Side-chain replacements in an antibody Fv against a Rhizobium Rap1a domain protein

The target was a Rap1a immunity protein domain-containing protein from Rhizobium, possibly a single domain of it: MSSIAVAVLLAVVTSKSPTGFTDAGLLIADCNSSSRQLVSGYVIGWLDKWNRDDFLARRGIAQSIPNVRAMTNWGYFGESVGVDICISPQLDPAKITGMFCDFLTHNPTLKDAPAEDVMNTFTRGNFLCDKQ

The starting Fv, with heavy (HC) and light (LC) chains each numbered sequentially, was: VH: EVKLEESGGGLVQPGGSMKLSCVASGITFSDRYMSWVRQSPEKGLEWVAEIRKEFQNYATHYAASVKGRFTISRDDSKSSVYLQMNNLRPEDTGIYYCTTDPGRFFGIDYWGQGTSLTVSS VL: DIVLTQSPASLAVSLGQRATISCRASESLRFDLINDLNWFQQRPGQPPKLLIYAASRLESGVPARFSGSGSGTDFSLNIHPMEEDDTAMYFCQQNYKVPYTFGGGTKLEIK

A model of the two together, with the target as the first chain:
């Protein structure tokens, strides 16, 4: 059993998600200060990573399981992690950051939540994909 | 100062049509969800329709009681929202409020004074 | 459709005392970290005015004697201390999913 497999198994047993590097309190403070561009960096980084992971997951499935009708019902990356979002590539990242800062600063009780959980809530609430 | 000004209400016979208008000032209109909420003594407050922002392709949603008969639209260049009401019924009678909110996770922070609609023979 | 049931339908409270209004939803209003339940005040002849959003967030310009609590399906609006200007109708409203719905209202008055 590899060290990676052991680490994944231990995380599942504890029912506790890994701790990220950033909490919402840090982002809330940055939204209200001259450091607001750090929030923009967080938002863009998160979205770029999410988009790349979704692309790779779709490509990996297509290459590994050709002509599998059940795979069209399989969740892609976003569906598998419960963040099935769609963001237009024409949408200005500054506008997304503004929306996120509005959400953060109006919910200061989330200050101790992991930033990634707050980002998941924000994106699921504002950018859910059309089911059509 | 934020101001939402409705117009277009009045008396109409069943089966008739009416168009409501609302002009907004003091807000960045393109950053707002726009909605109509109506109120009657018998049914209380009832959400009617919403229209979302440009990045959501101006997605619209309707209460089941008005779907297919009412159409909400907006013109961001005029800071205006509209409600086209067709095939009106007596149960559509009430005060119609133009409302706005910043979007998901917020409440309706601005309401117009309302315009009265009476559907009666 | 999500049904919001307010109780009581009418409430009389002495000046300076606590008023509590309940709102129960027919299904959970919790969207991840946020409860999509709002509270409005309506004085006679006026449109509704937002008091509380996201179950517990006080709207700008609303006095601190108003507070909201609860999660999931059970929510409360608290007014303490009760003042003369608080005589009004109070409504809860959900914006968790379409169609958005309102509670039936609670009439609050001075005893």

All structures and changes in binding were computed, not measured.

The first trial changed LC arginine 57 to histidine. The arginine, in CDR-L2, had hydrogen-bonded to the backbone of target His106 and touched Pro108. Benchmarked against the starting design, the variant ranked higher for predicted binding and became the working design. The histidine hydrogen-bonded to target Asn107 and lay against Pro108 and Thr109, while LC Tyr53 took up the bond to the target His106 backbone. The shorter side chain may have fitted this stretch more closely.

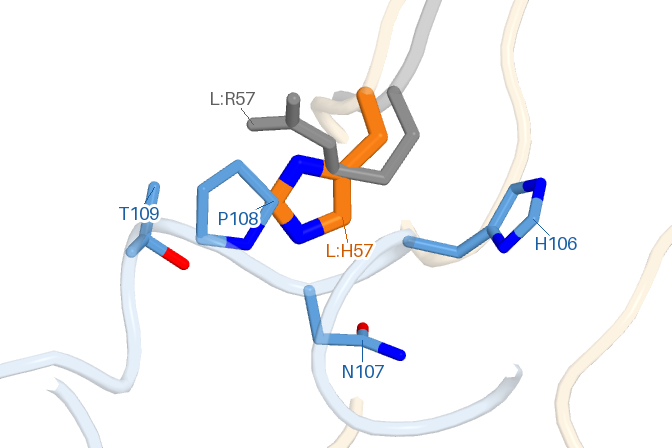
LC arginine 57 (gray) to histidine (orange), with target His106, Asn107, Pro108 and Thr109 in blue. Throughout, dashed lines are the polar contacts of just the one model drawn; the discussion ignores those that don't recur across predictions.

The second trial changed LC aspartate 32 to asparagine. This CDR-L1 aspartate had formed a salt bridge with target Arg124 and a hydrogen bond with Thr121. Judged against the working design, the variant's predicted hold was far looser. It could not be placed reliably on the target. Because asparagine is similar in size but neutral, loss of the charge pair was the likely cause.

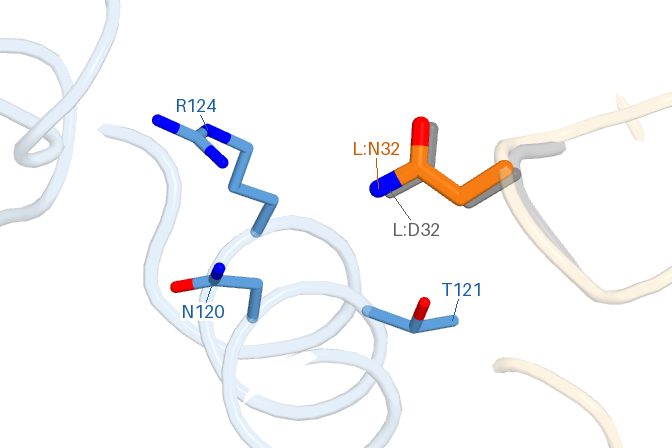
LC aspartate 32 to asparagine, beside target Asn120, Thr121 and Arg124.

The third trial combined HC glutamine 56 to threonine, HC phenylalanine 105 to leucine and LC phenylalanine 31 to tyrosine. On the target, HC Gln56 had grazed Asn126, HC Phe105 had rested against Phe103, Thr121 and Gly125, and LC Phe31 had covered Arg124 and Gly125. Relative to the working design, the replacements greatly weakened the modelled association. No dependable complex emerged, and their separate effects could not be distinguished.

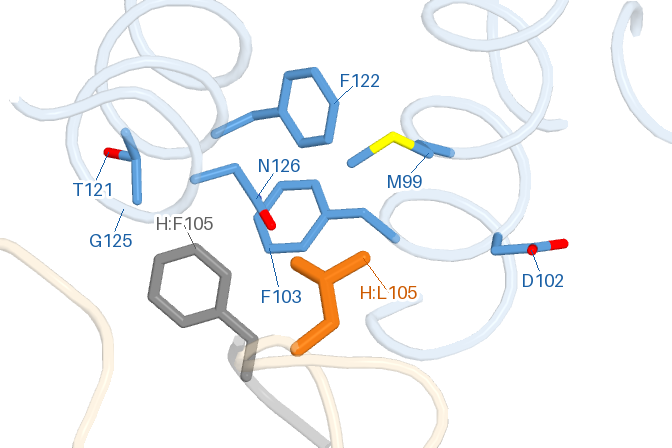
HC phenylalanine 105 to leucine, overlaid on the earlier pose, near target Phe103, Thr121, Phe122 and Gly125.

The fourth trial changed HC arginine 104 to glutamine in CDR-H3, where the arginine had leaned on target Gly125. Predicted binding strength appeared far lower than for the working design, and the variant's position was uncertain. The arginine's modest contact did not explain so large a loss.

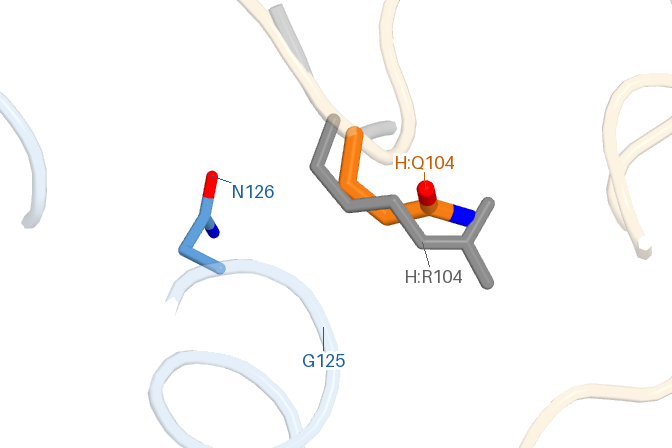
HC arginine 104 to glutamine, beside target Gly125 and Asn126.

The fifth trial changed LC isoleucine 34, which had contacted target Phe103, to serine. The prediction pointed to a large loss in affinity, with no well-defined binding mode. A small polar side chain probably could not replace the hydrophobic contact with the aromatic ring.

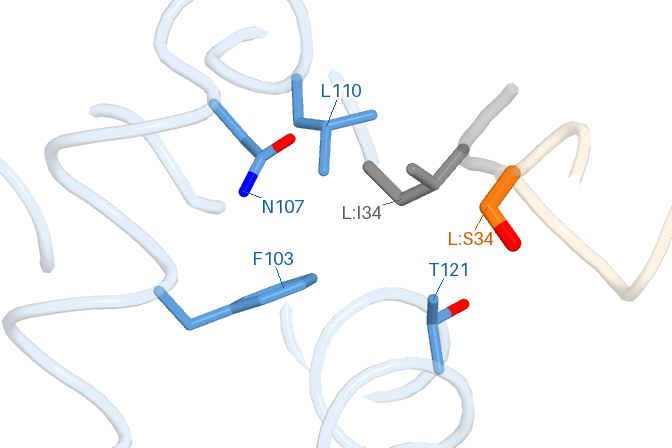
LC isoleucine 34 to serine, with target Phe103, Asn107, Leu110 and Thr121.

The sixth trial changed LC aspartate 32, the partner of target Thr121 and Arg124, to lysine. With this replacement, contact with the target was expected to weaken sharply. The complex could not be modelled with confidence. Lysine would put a positive charge near target Arg124, and together with the asparagine result this suggested a need for an acidic residue.

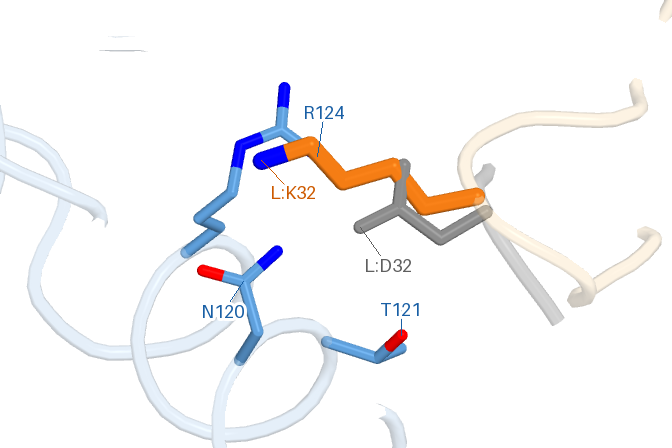
LC aspartate 32 to lysine, overlaid on the earlier pose, near target Asn120, Thr121 and Arg124.

The seventh trial combined HC phenylalanine 105 to isoleucine, LC leucine 33 to asparagine and LC tyrosine 53 to glutamine. The phenylalanine had met target Phe103, Thr121 and Gly125, the leucine had met target Leu110, Asp117 and Val118, and the tyrosine had lain against target His106 and bonded to its backbone. Benchmarked against the working design, the variant ranked far lower for predicted binding. Its placement was unresolved. Reduced nonpolar contact was plausible, although no single replacement could be blamed.

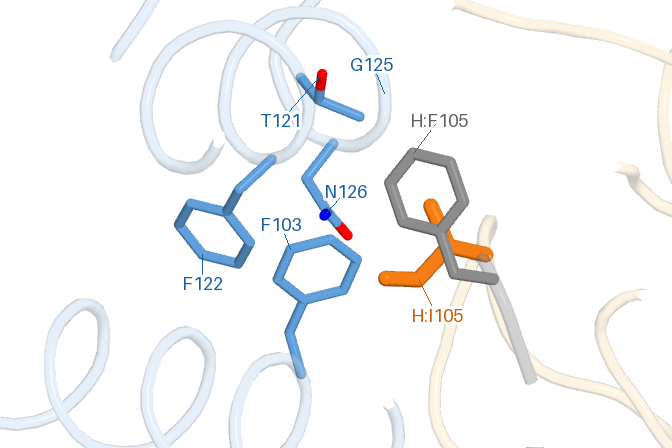
HC phenylalanine 105 to isoleucine, overlaid on the earlier pose, near target Phe103, Thr121 and Gly125.

The eighth trial changed LC phenylalanine 31 to arginine, LC isoleucine 34 to valine and LC tyrosine 53 to histidine. On the target, the first had touched Arg124 and Gly125, the second Phe103 and the third His106. Judged against the working design, the computed hold was much looser, and no reliable arrangement was found. Repulsion between LC Arg31 and target Arg124 may have contributed, but that replacement was not tested alone.

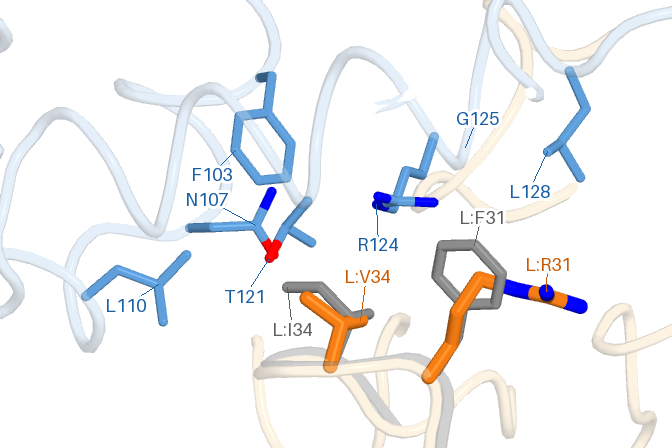
LC isoleucine 34 to valine and LC phenylalanine 31 to arginine, near target Phe103, Arg124 and Gly125.

The ninth trial changed LC tyrosine 53 to serine, removing the framework ring that had rested on target His106 and bonded to its backbone. Relative to the working design, the replacement strengthened the predicted association and was carried forward. The serine hydrogen-bonded to target His106. LC His57 gave up target Asn107 and Thr109 to lie against His106 and bond to its backbone, suggesting that the smaller residue had made room for it.

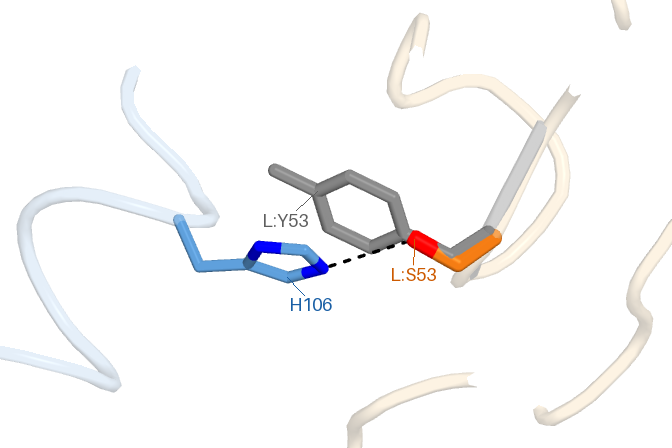
LC tyrosine 53 to serine, beside target His106.

The tenth trial changed LC isoleucine 34, now touching both Phe103 and Asn107 of the target, to lysine. Computed binding strength appeared far below that of the working design, and the binding mode was undetermined. As with serine, a polar group seemed poorly suited to the surface around target Phe103.

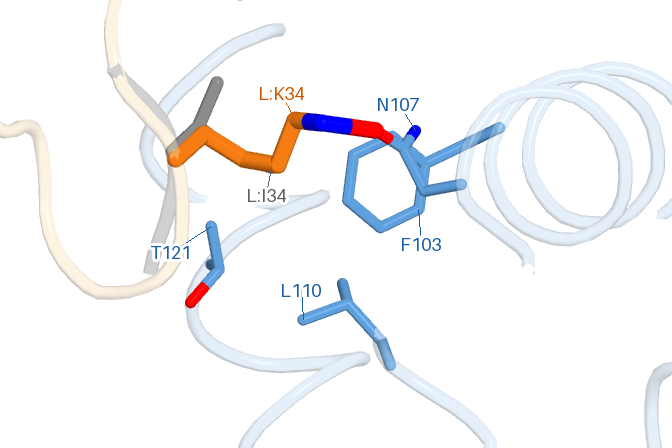
LC isoleucine 34 to lysine, with target Phe103, Asn107, Leu110 and Thr121.

The eleventh trial combined HC phenylalanine 105 to glycine, LC leucine 33 to valine and LC serine 53 to lysine. The phenylalanine had contacted target Phe103, Thr121 and Gly125, the leucine had contacted target Leu110, Asp117 and Val118, and the serine had bonded to target His106. The calculation indicated a probable steep fall in affinity and gave no trustworthy structure. Trimming the hydrophobic side chains may have left gaps, though the lysine could also have contributed.

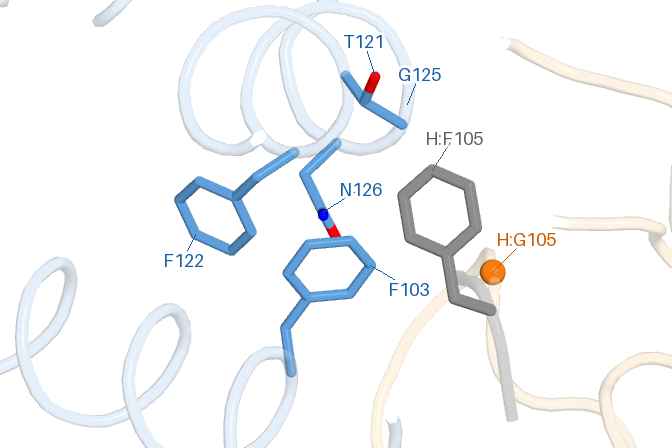
HC phenylalanine 105 to glycine, overlaid on the earlier pose, near target Phe103, Thr121 and Gly125.

The twelfth trial changed HC phenylalanine 55 to tyrosine, HC arginine 104 to serine and HC phenylalanine 105 to leucine. On the target, the first had covered Leu91, Met99 and Phe127, the second Gly125, and the third Phe103, Thr121 and Gly125. With these replacements, binding was expected to weaken greatly. The tyrosine kept the same partners, the serine bonded to the target Gly125 backbone, and the leucine exchanged target Thr121 for Phe122. LC Glu59 also gained a hydrogen bond to target His106. These contacts did not readily account for the loss.

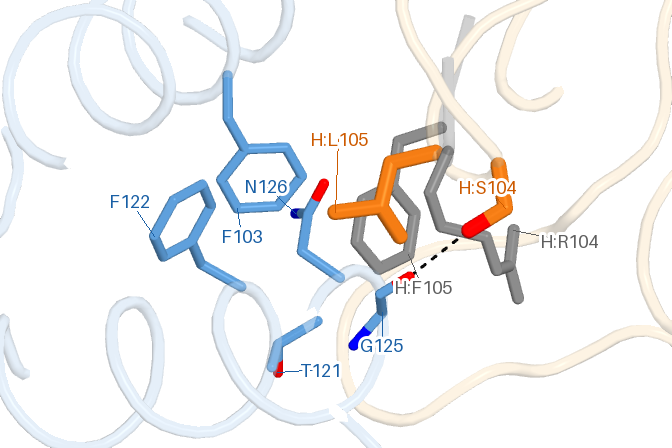
HC phenylalanine 105 to leucine and HC arginine 104 to serine, near target Phe103, Thr121, Phe122 and Gly125.

The thirteenth trial combined HC lysine 53 to asparagine, HC phenylalanine 55 to valine and LC histidine 57 to glutamine. The lysine had made no persistent contact, the phenylalanine had covered target Leu91, Met99 and Phe127, and the histidine had bonded to target His106. Benchmarked against the working design, the variant ranked higher for predicted binding, and all three replacements were kept. The asparagine likewise had no steady partner, the valine retained the hydrophobic patch and added target Lys95, and the glutamine hydrogen-bonded to target Thr109. HC Gln56 gained a bond to the target Asn126 backbone, while LC Asp32 lost its bond to target Thr121. CDR-H2 may have settled closer, but the gain could not be assigned to one replacement.

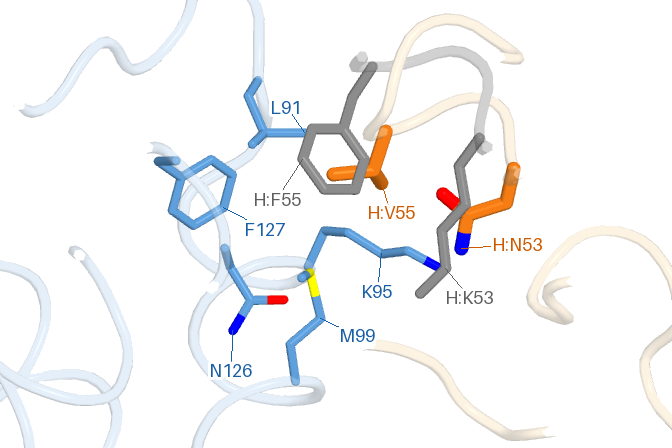
HC phenylalanine 55 to valine and HC lysine 53 to asparagine, with target Leu91, Lys95, Met99, Asn126 and Phe127.

The fourteenth trial changed LC glutamine 57, the hydrogen-bond partner of target Thr109, to tryptophan. Judged against the working design, the predicted hold was looser. The tryptophan bonded to target His106 and touched Pro108, and LC Asp32 regained its bond to target Thr121. These gains apparently did not offset the added bulk or the lost bond to target Thr109.

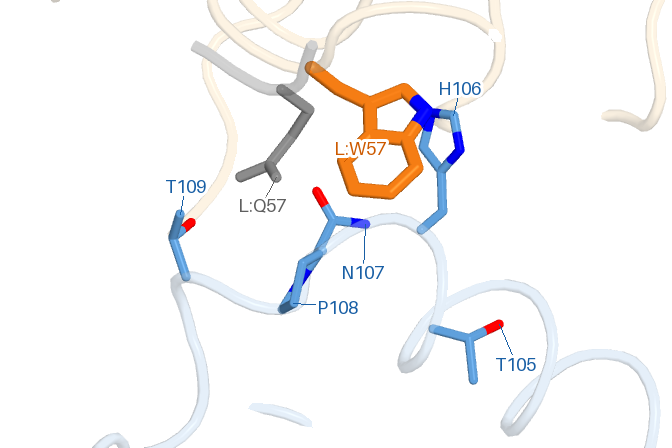
LC glutamine 57 to tryptophan, near target His106, Pro108 and Thr109.

The fifteenth trial changed LC phenylalanine 31, which had lain across target Arg124 and Gly125, to leucine. Relative to the working design, this weakened the computed association. The leucine reached only target Arg124, suggesting that the broader ring covered this helical surface better.

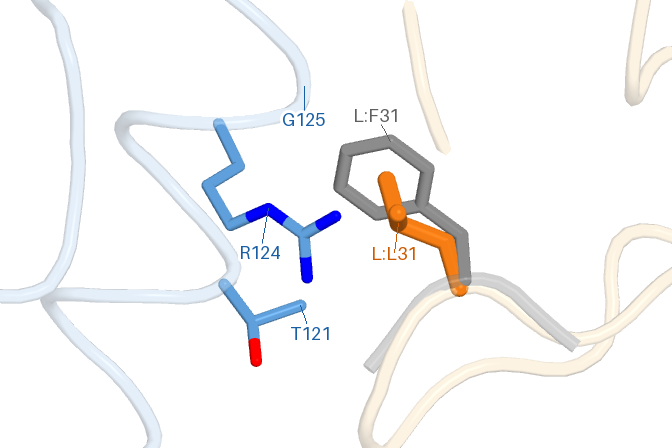
LC phenylalanine 31 to leucine, beside target Thr121, Arg124 and Gly125.

The sixteenth trial changed HC phenylalanine 105, still against target Phe103, Thr121 and Gly125, to valine. Predicted binding strength appeared far lower than for the working design. The valine touched only target Phe103. New contacts from HC Phe106 to target Phe103, and from LC Phe31 and LC Asp32 to target Thr121, did not compensate. Valine was probably too small to span the site, consistent with the predicted losses in combinations carrying leucine, isoleucine or glycine there.

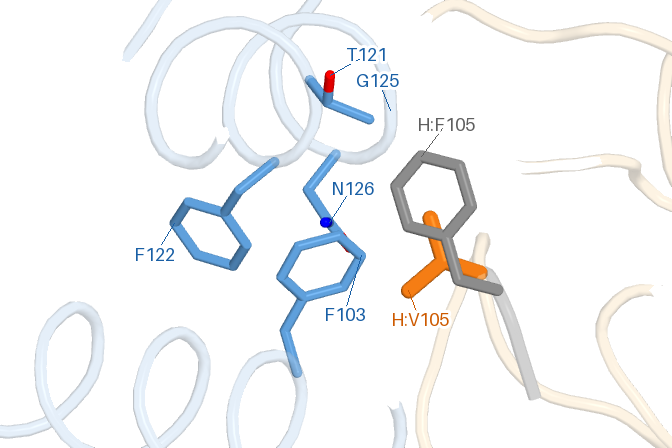
HC phenylalanine 105 to valine, near target Phe103, Thr121 and Gly125.

The best design came from the thirteenth trial and ranked far above the start for predicted binding, with a confidently modelled interface. It carried HC Asn53, HC Val55, LC Ser53 and LC Gln57: VH: EVKLEESGGGLVQPGGSMKLSCVASGITFSDRYMSWVRQSPEKGLEWVAEIRNEVQNYATHYAASVKGRFTISRDDSKSSVYLQMNNLRPEDTGIYYCTTDPGRFFGIDYWGQGTSLTVSS VL: DIVLTQSPASLAVSLGQRATISCRASESLRFDLINDLNWFQQRPGQPPKLLISAASQLESGVPARFSGSGSGTDFSLNIHPMEEDDTAMYFCQQNYKVPYTFGGGTKLEIK

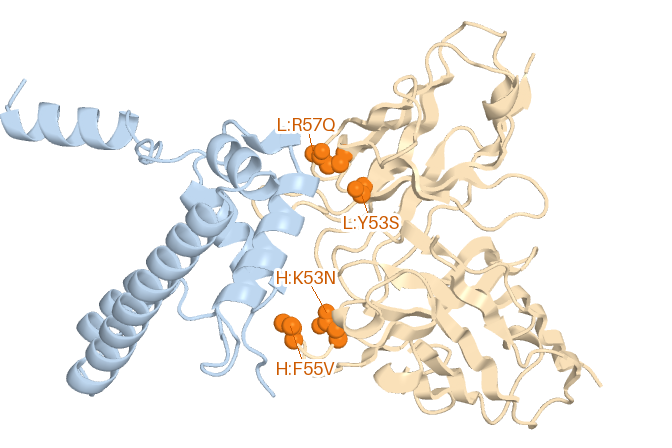
The whole final complex, with the target pale blue, the binder pale orange and side chains differing from the start as orange spheres.

Overall, the predictions favored nonpolar coverage of target Phe103 and the Thr121 to Gly125 stretch, using aromatic rings at HC 105 and LC 31 and isoleucine at LC 34. They also favored an acidic LC 32 opposite target Arg124 and, for unclear reasons, arginine at HC 104. Other retained contacts, never tested individually, paired HC Asp31 with target Lys95, HC Phe106 with target Asp102 and His106, and LC Leu33 with target Asp117 and Val118. Near target His106 to Thr109, the predictions preferred modest polar side chains, namely serine at LC 53 and histidine or glutamine at LC 57, and they accommodated valine at HC 55 on the target's Leu91, Met99 and Phe127 patch. They disfavored neutralizing or reversing the LC 32 charge, polar residues at LC 34, smaller side chains at HC 104, HC 105 or LC 31, and tryptophan at LC 57.